Changing an antibody Fv against an HPr domain-containing protein

The target is an HPr domain-containing protein from Bacillaceae: MVLKTIQLNRKSGLDSRAINQLVQVTSQFESDIYLTYNGHKVNCKSIMGVLSLAIPNNAEISLEASGSDDREALKQLIETIETLN

The starting Fv, with heavy and light chains each numbered sequentially: VH: DVQLQESGPSLVKPSQTLSLTCSVTGDSIGSGKWSWIRKFPGNRLEYMGFVRSSGRTGYNPSLKSRISITRDTSKNQYYLDLNSVTTEDTATYYCANGILDYWGQGTLVTVSA VL: DIVLTQSPATLSVTPGNSVSLSCRASQSVGYNLHWYQQKSHESPRLLIKYANLRVSGIPSRFSGSGSGTDFTLSINSVETEDFGMYFCQQSYKDHSTFGGGTKLEIK

The predicted pose of the binder on its target:
Amino acid sequence: MVLKTIQLNRKSGLDSRAINQLVQVTSQFESDIYLTYNGHKVNCKSIMGVLSLAIPNNAEISLEASGSDDREALKQLIETIETLN
Amino acid sequence: DVQLQESGPSLVKPSQTLSLTCSVTGDSIGSGKWSWIRKFPGNRLEYMGFVRSSGRTGYNPSLKSRISITRDTSKNQYYLDLNSVTTEDTATYYCANGILDYWGQGTLVTVSA
Amino acid sequence: DIVLTQSPATLSVTPGNSVSLSCRASQSVGYNLHWYQQKSHESPRLLIKYANLRVSGIPSRFSGSGSGTDFTLSINSVETEDFGMYFCQQSYKDHSTFGGGTKLEIK
Repeated sequence: MVLKTIQLNRKSGLDSRAINQLVQVTSQFESDIYLTYNGHKVNCKSIMGVLSLAIPNNAEISLEASGSDDREALKQLIETIETLN
Repeated sequence: DVQLQESGPSLVKPSQTLSLTCSVTGDSIGSGKWSWIRKFPGNRLEYMGFVRSSGRTGYNPSLKSRISITRDTSKNQYYLDLNSVTTEDTATYYCANGILDYWGQGTLVTVSA
Repeated sequence: DIVLTQSPATLSVTPGNSVSLSCRASQSVGYNLHWYQQKSHESPRLLIKYANLRVSGIPSRFSGSGSGTDFTLSINSVETEDFGMYFCQQSYKDHSTFGGGTKLEIK
């Protein structure tokens, strides 16, 4: 299991298009992946789950992955989020 | 930096097994997905298959009866075995990581009597 | 198999002009479509991942768009180093596939 806390730096928050893309990236991995914001933890492979967090601009979020590809999954998710920001 | 390097024979006779090694440096194959791709004369790319760090594989259906992809995490290497080759298997063979953002330099394998 | 059809097969362009390359999938792949450049005697180079996410280090003149079945790679103000082959690749299924390629050449 690996965990990383990251700071979002975009003026706009994660809109539905950005979340759909993030979930598509997440879905390529076999690991269990969770996103936490403000004490609420959701399955990062669920569009509706991530949307329910209503993550604002400049939010701090945590990503955790557990499984056979957890390190690669977290690396790619962080890179994806940095590109979307 | 992640680097992948293919090694193996450049010439294989028909009906033999083509065996290639991918050596990985700068990252561990103990996590993620590791792929083999080939490029035929005429610039056509074919995804051959993958092995995950868990040992789970996925193969191109057209190759399923002839292909085996395996790994040795202690050597940080993974392997391609393609059985019963014909001249149609002549191609440049590449190894690449999971989302195909790091590729080896490729190795040309010619199948000829 | 998910078939990716790239068009045109060859595209001749004068440096400085802009071009668009098409990739159409035989079934929806969502955003799981990636673009590669391959120059002579080189390995493929990932340009755009997940339809529209430009990889770090790729010039901003490259952009991707589309989802589902229709995808476009755009190159604004083509430079001489951009000539070569361009491939799309889907990762929606375990059995990934590539398009047939578009050759970008100098006019």

All structures and binding effects here are inferred by computation, not observed in experiments.

1. The first variant changes G to S at heavy position 32, in CDR-H1. The starting design has no reliable pose, so the glycine has no known contacts. The predicted outcome for binding is a large improvement. The serine hydrogen-bonds to target E72, and its small hydroxyl plausibly helps anchor the loop. This variant becomes the parent sequence.

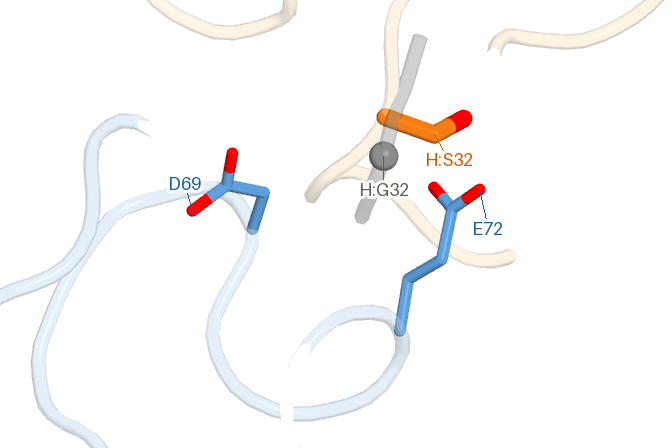
G to S at heavy 32 near target D69 and E72, with the old side chain gray, the new one orange and target residues blue. In every panel, a dashed line is a polar contact in that particular model; the description keeps to bonds found in a majority of the models.

2. Light Y31, in CDR-L1, lies against target Q21 and Q24 and has a backbone hydrogen bond with Q24. The change is Y to L, and its computed consequence for complex formation is a large loss. Leucine retains only the contact with Q21, probably because it cannot span this helix face as a broad ring does. The parent sequence stays.

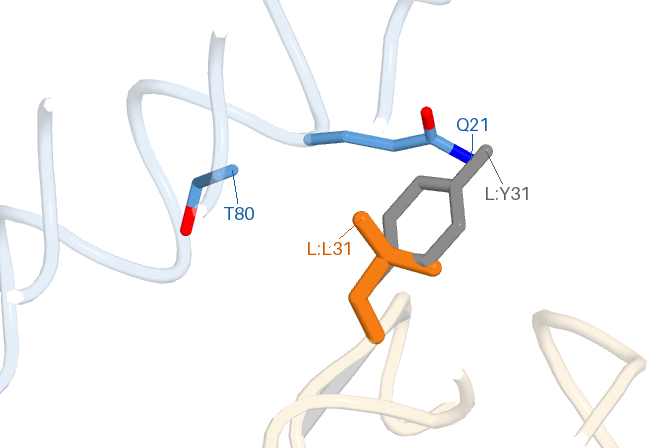
Y to L at light 31 with target Q21 and T80, the old binder laid onto the new pose.

3. Y to L at light 31 now comes with G to D at heavy 30 and S to T at light 91. Besides the tyrosine's helix contacts, heavy G30 grazes target S68, and light S91, in CDR-L3, hydrogen-bonds to target Q28. Under this variant, interaction is predicted to be strongly disfavoured, and no reliable pose emerges. The leucine is harmful alone, so the other changes cannot be judged.

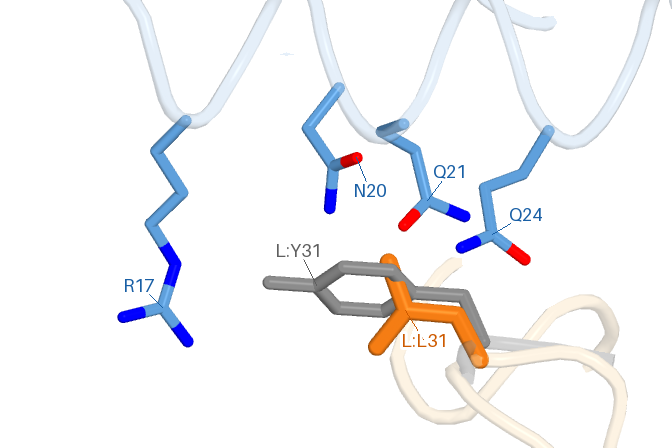
Y to L at light 31 beside target R17, N20, Q21 and Q24.

4. The changes are S to G at heavy 54, Y to K at light 31 and K to R at light 49. Heavy S54 hydrogen-bonds to target E30, and light Y31 covers target Q21 and Q24. Light K49, a framework residue, hydrogen-bonds to target Q76 and forms a salt bridge with E79. In silico, the variant should lower affinity sharply. Its placement is uncertain, and losing either the hydroxyl or the ring could contribute.

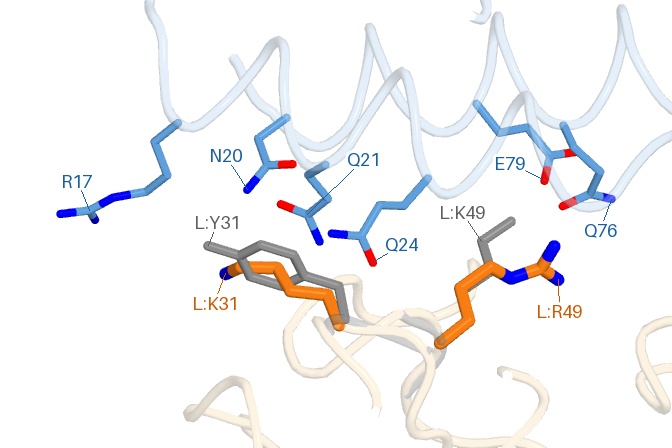
Y to K at light 31 and K to R at light 49, laid onto the parent pose near target Q21, Q24, Q76 and E79.

5. G to D at heavy 30 is tried alone, at the CDR-H1 glycine that brushes target S68. What this produces in the model is much weaker binding. The aspartate still brushes S68, and heavy S53 even gains a hydrogen bond to that residue's backbone, so contacts do not explain the result. The loop may need glycine's flexibility, or the charge may be unwelcome near the target's acidic stretch.

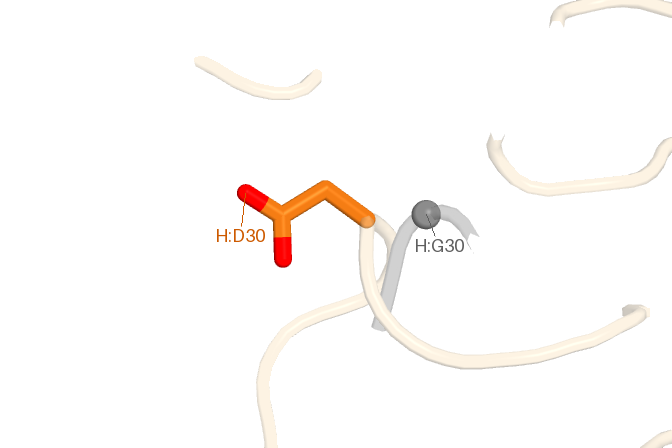
G to D at heavy 30, with no target residue close enough to be drawn.

6. This variant changes I to L at heavy 99, Y to R at light 31 and L to P at light 53. Heavy I99 rests against target Q76, light Y31 against Q21 and Q24, and light L53 against Q21, T80, T83 and L84. The predicted outcome is a steep decline, with no dependable pose. Proline may distort CDR-L2, and the tyrosine is again missing, but neither effect is isolated.

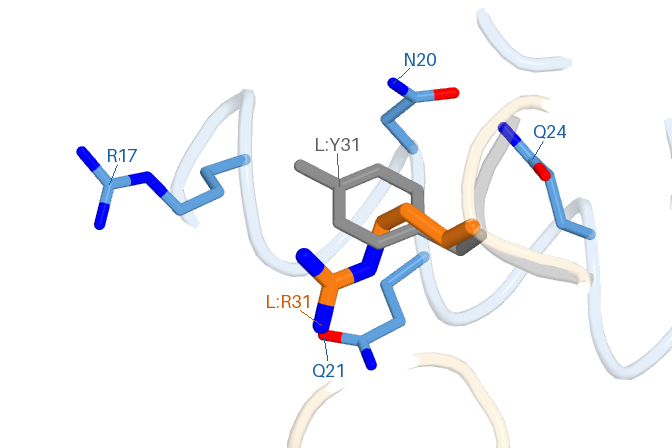
Y to R at light 31, laid onto the parent pose near target R17, N20, Q21 and Q24.

7. Next come R to K at heavy 56, G to R at heavy 98 and N to Y at light 52. Heavy R56 forms a salt bridge with target E30, heavy G98 just reaches target E72, and light N52 hydrogen-bonds to target Q21. The computed consequence is a large loss, and the complex is left unresolved. Arginine could in principle pair with E72, but its bulk may crowd CDR-H3.

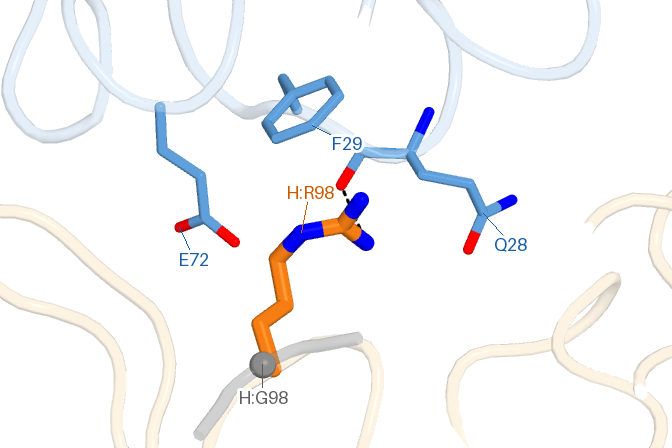
G to R at heavy 98 near target Q28, F29 and E72.

8. The changes are R to G at heavy 56, Y to G at light 50 and S to T at light 91. Heavy R56 pairs with target E30, and light S91 bonds to target Q28. Light Y50 lies over target V25 and Q28 and has a backbone hydrogen bond with Q21. Interaction is predicted to be strongly disfavoured. No trustworthy pose remains, plausibly because a charge and a ring vanish together.

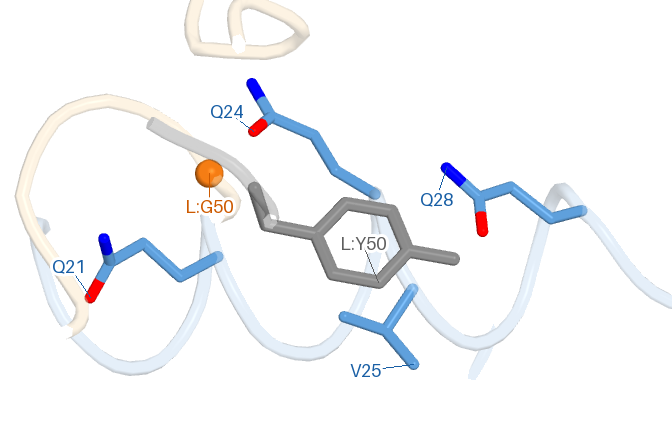
Y to G at light 50 beside target Q21, Q24, V25 and Q28.

9. This variant has N to Q at heavy 97, K to R at light 49 and N to E at light 52. Heavy N97 has no lasting target contact, light K49 engages target Q76 and E79, and light N52 bonds to target Q21. In silico, the changes should lower affinity. Heavy Q97 stays uninvolved. Light E52 keeps the Q21 bond and adds a salt bridge with target R17, while light Y31 gains contacts with R17 and N20. However, light R49 trades the lysine's partners for a hydrogen bond to target T80. Heavy I99 also leaves target Q76, and light Y50 and L53 lose their links to Q21. The gains apparently fail to repay these losses.

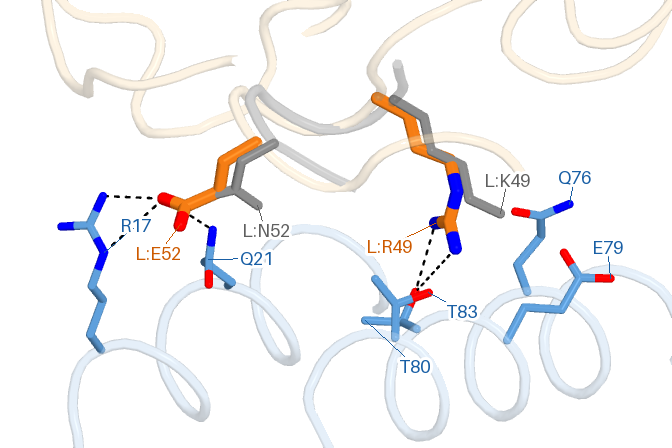
K to R at light 49 and N to E at light 52 among target R17, Q21, Q76, E79 and T80.

10. Here G becomes V at heavy 30, R becomes N at heavy 56 and Y becomes H at light 50. The old residues respectively graze target S68, pair with E30 and cover V25 and Q28. The model gives much weaker binding and no settled pose. Asparagine cannot form the salt bridge and histidine offers less nonpolar surface, though the blame cannot be divided.

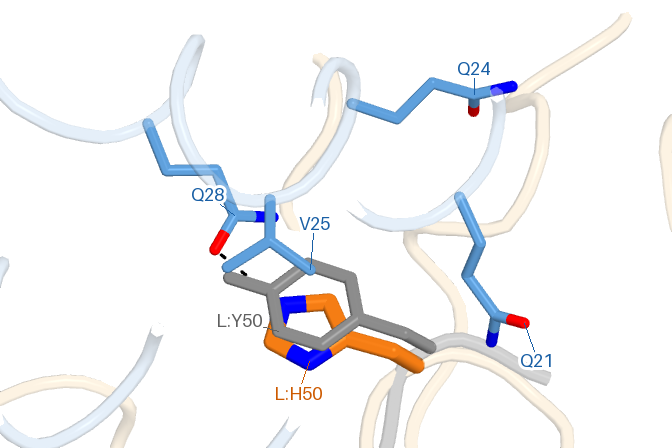
Y to H at light 50 beside target Q21, Q24, V25 and Q28.

11. The single change is L to M at light 53, where leucine nestles among target Q21, T80, T83 and L84. The predicted outcome is a decline. Methionine keeps T80 and T83 and reaches E79, but gives up Q21 and L84. Light S91 gains a backbone hydrogen bond with target Q28, while heavy I99 loses target Q76. Branched leucine seems to bridge the target's helices better than a flexible, unbranched side chain.

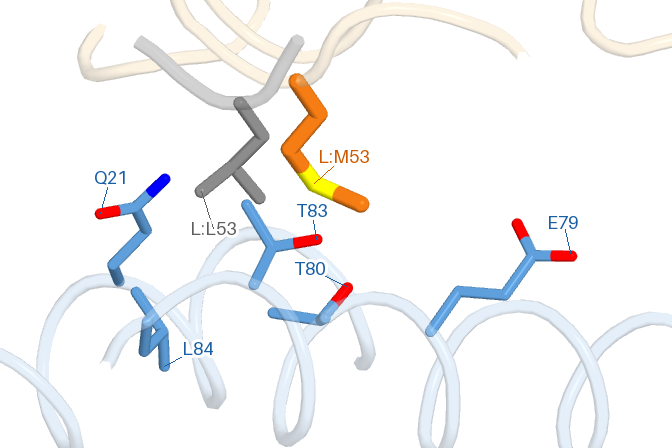
L to M at light 53 among target Q21, E79, T80, T83 and L84.

12. Heavy S53, in CDR-H2, sits against target S68, and the change is S to Q. The computed consequence is a large loss. Glutamine only skims S68, and light L53 loses its contact with target Q21. The longer side chain probably fits poorly against this target loop and shifts the whole Fv.

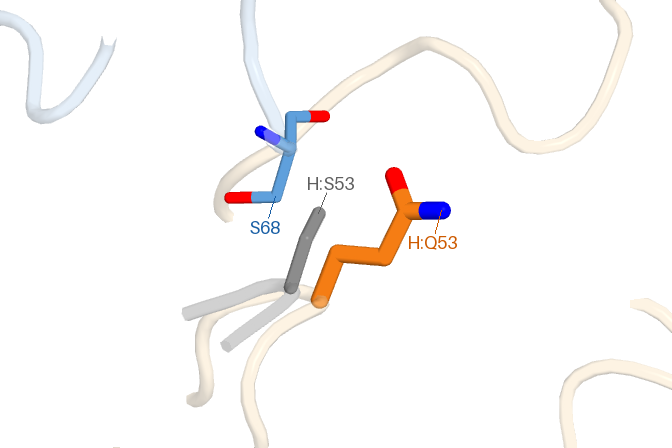
S to Q at heavy 53 beside target S68.

13. The changes are G to S at heavy 30, G to H at heavy 98 and L to T at light 53. The glycines lightly touch target S68 and E72 respectively, while the leucine bridges from target Q21 to T80, T83 and L84. Interaction is predicted to be strongly disfavoured, with no credible pose. Threonine may be too short and polar for that bridge, and either glycine may matter for loop shape.

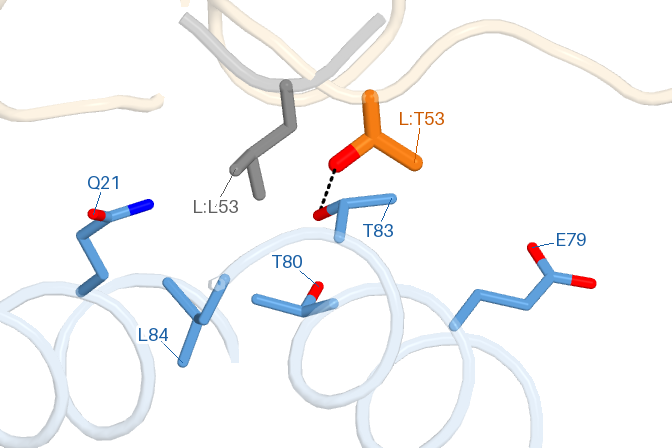
L to T at light 53 among target Q21, E79, T80, T83 and L84.

14. The change is S to D at heavy 31, a CDR-H1 serine in marginal contact with target E72. In silico, this should lower affinity greatly, and the pose becomes unreliable. Repulsion from target D69, D70 and E72 is conceivable in this parent sequence, but there are no contacts to confirm it.

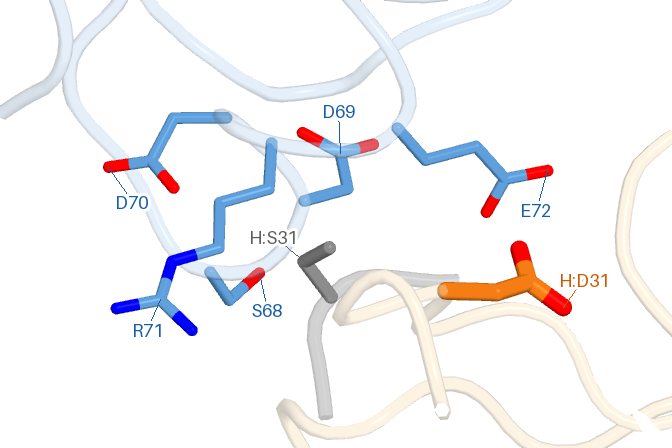
S to D at heavy 31, laid onto the parent pose near target S68, D69, D70, R71 and E72.

15. Light S91 hydrogen-bonds to target Q28, and the change is S to R. What this produces is much weaker predicted binding, without a well-defined complex. Arginine can also donate hydrogen bonds, but it is probably too large for the space that serine occupies.

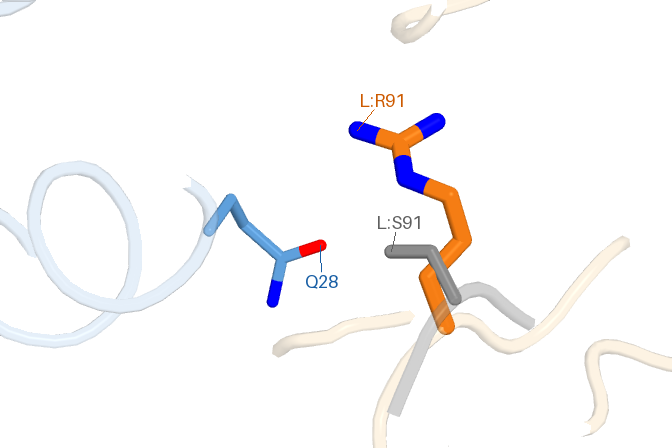
S to R at light 91 beside target Q28.

16. This variant changes G to Q at heavy 30, S to R at heavy 31 and S to I at heavy 53. Heavy G30 and S31 graze target S68 and E72 respectively, and heavy S53 rests against S68. The predicted outcome is a steep decline, with no firm pose. Every replacement is larger, so crowding may outweigh any attraction between arginine and the target's acidic residues.

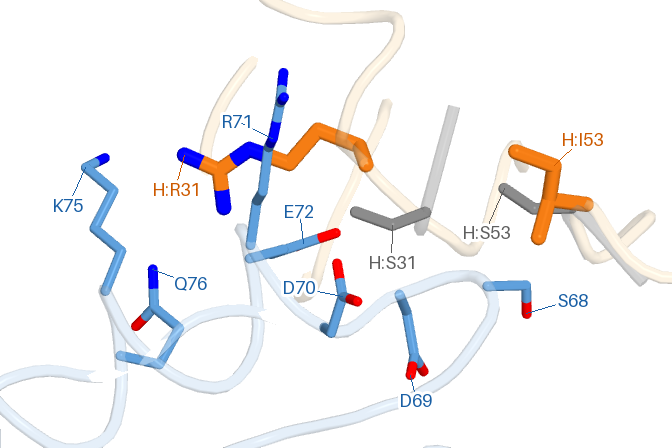
S to R at heavy 31 and S to I at heavy 53, laid onto the parent pose near target S68, D69, D70 and E72.

17. The changes are S to D at heavy 31, D to S at heavy 101 and N to L at light 32. Heavy S31 and D101 skim target E72 and Q76 respectively, while light N32 hydrogen-bonds to target Q24 and Q28. The computed consequence is a large gain, and this becomes the parent sequence. Light L32 lies against both glutamines, heavy D31 brushes target S68, D69 and E72, and heavy S101 has no steady contact. Heavy S53 now meets target D69 and bonds to its backbone, while heavy S32 loses its bond to E72. Leucine may suit the glutamines' nonpolar stems, and removing heavy D101 may offset the added charge. Since heavy D31 alone is harmful, its effect evidently depends on context, and no single change earns the credit.

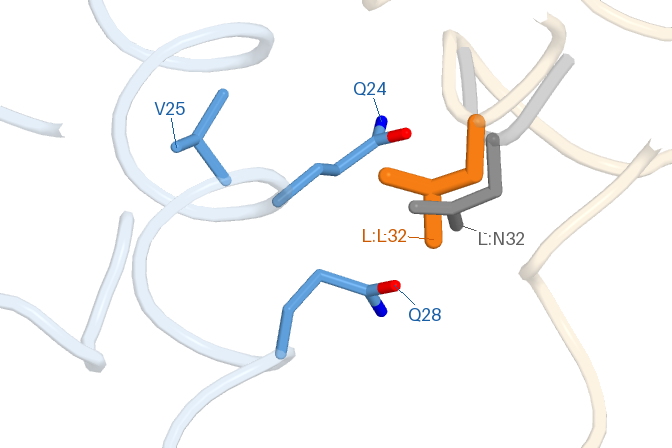
N to L at light 32 beside target Q24, V25 and Q28.

18. The new parent sequence receives G to D at heavy 30, D to S at heavy 31 and L to N at light 32. Heavy G30 grazes target S68, heavy D31 brushes S68, D69 and E72, and light L32 covers target Q24 and Q28. Interaction is predicted to be strongly disfavoured, and the pose is lost. Heavy D30 is already harmful alone in variant 5, so the cost of the reversions remains unclear.

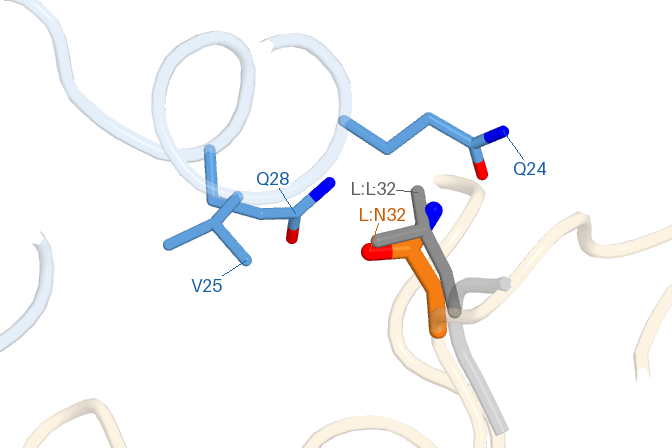
L to N at light 32 beside target Q24, V25 and Q28.

The best design is variant 17, which carries heavy D31, S32 and S101 and light L32. It has a confidently modelled interface and is predicted to bind far better than the start: VH: DVQLQESGPSLVKPSQTLSLTCSVTGDSIGDSKWSWIRKFPGNRLEYMGFVRSSGRTGYNPSLKSRISITRDTSKNQYYLDLNSVTTEDTATYYCANGILSYWGQGTLVTVSA VL: DIVLTQSPATLSVTPGNSVSLSCRASQSVGYLLHWYQQKSHESPRLLIKYANLRVSGIPSRFSGSGSGTDFTLSINSVETEDFGMYFCQQSYKDHSTFGGGTKLEIK

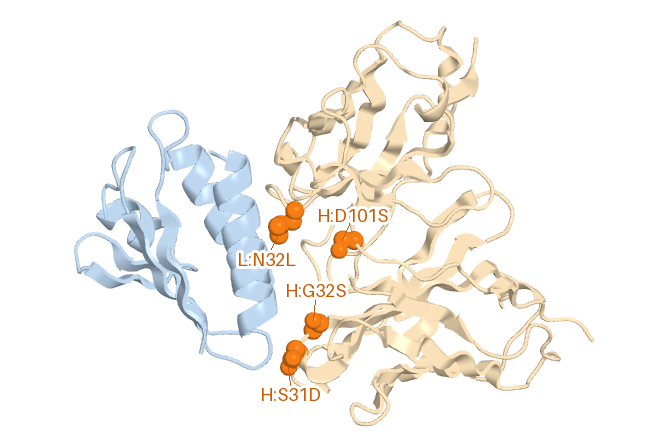
The final complex, with the target pale blue, the binder pale orange and side chains that differ from the start as orange spheres.

Along the target helix from N20 to Q28, the predictions favour tyrosine rings at light 31 and 50, leucine at light 32, and compact hydrogen-bonding residues at light 52 and 91, asparagine and serine. Toward the helix from Q76 to L84, they favour leucine at light 53, lysine at light 49 to pair with E79, and isoleucine at heavy 99 against Q76. Around target E30, the model retains heavy R52, S54 and R56, which supply positive charge and hydrogen bonds. Target S68 and D69 appear to need the small serine at heavy 53.

The predictions also favour serine at heavy 32, although its bond to target E72 does not persist, and glycine at heavy 30. They argue against added bulk at heavy 53 or light 91, leucine at light 31, methionine at light 53, and aspartate at heavy 31 without its companion changes. Preferences at the other positions are less certain, since they rest on grouped changes or on modelled contacts alone.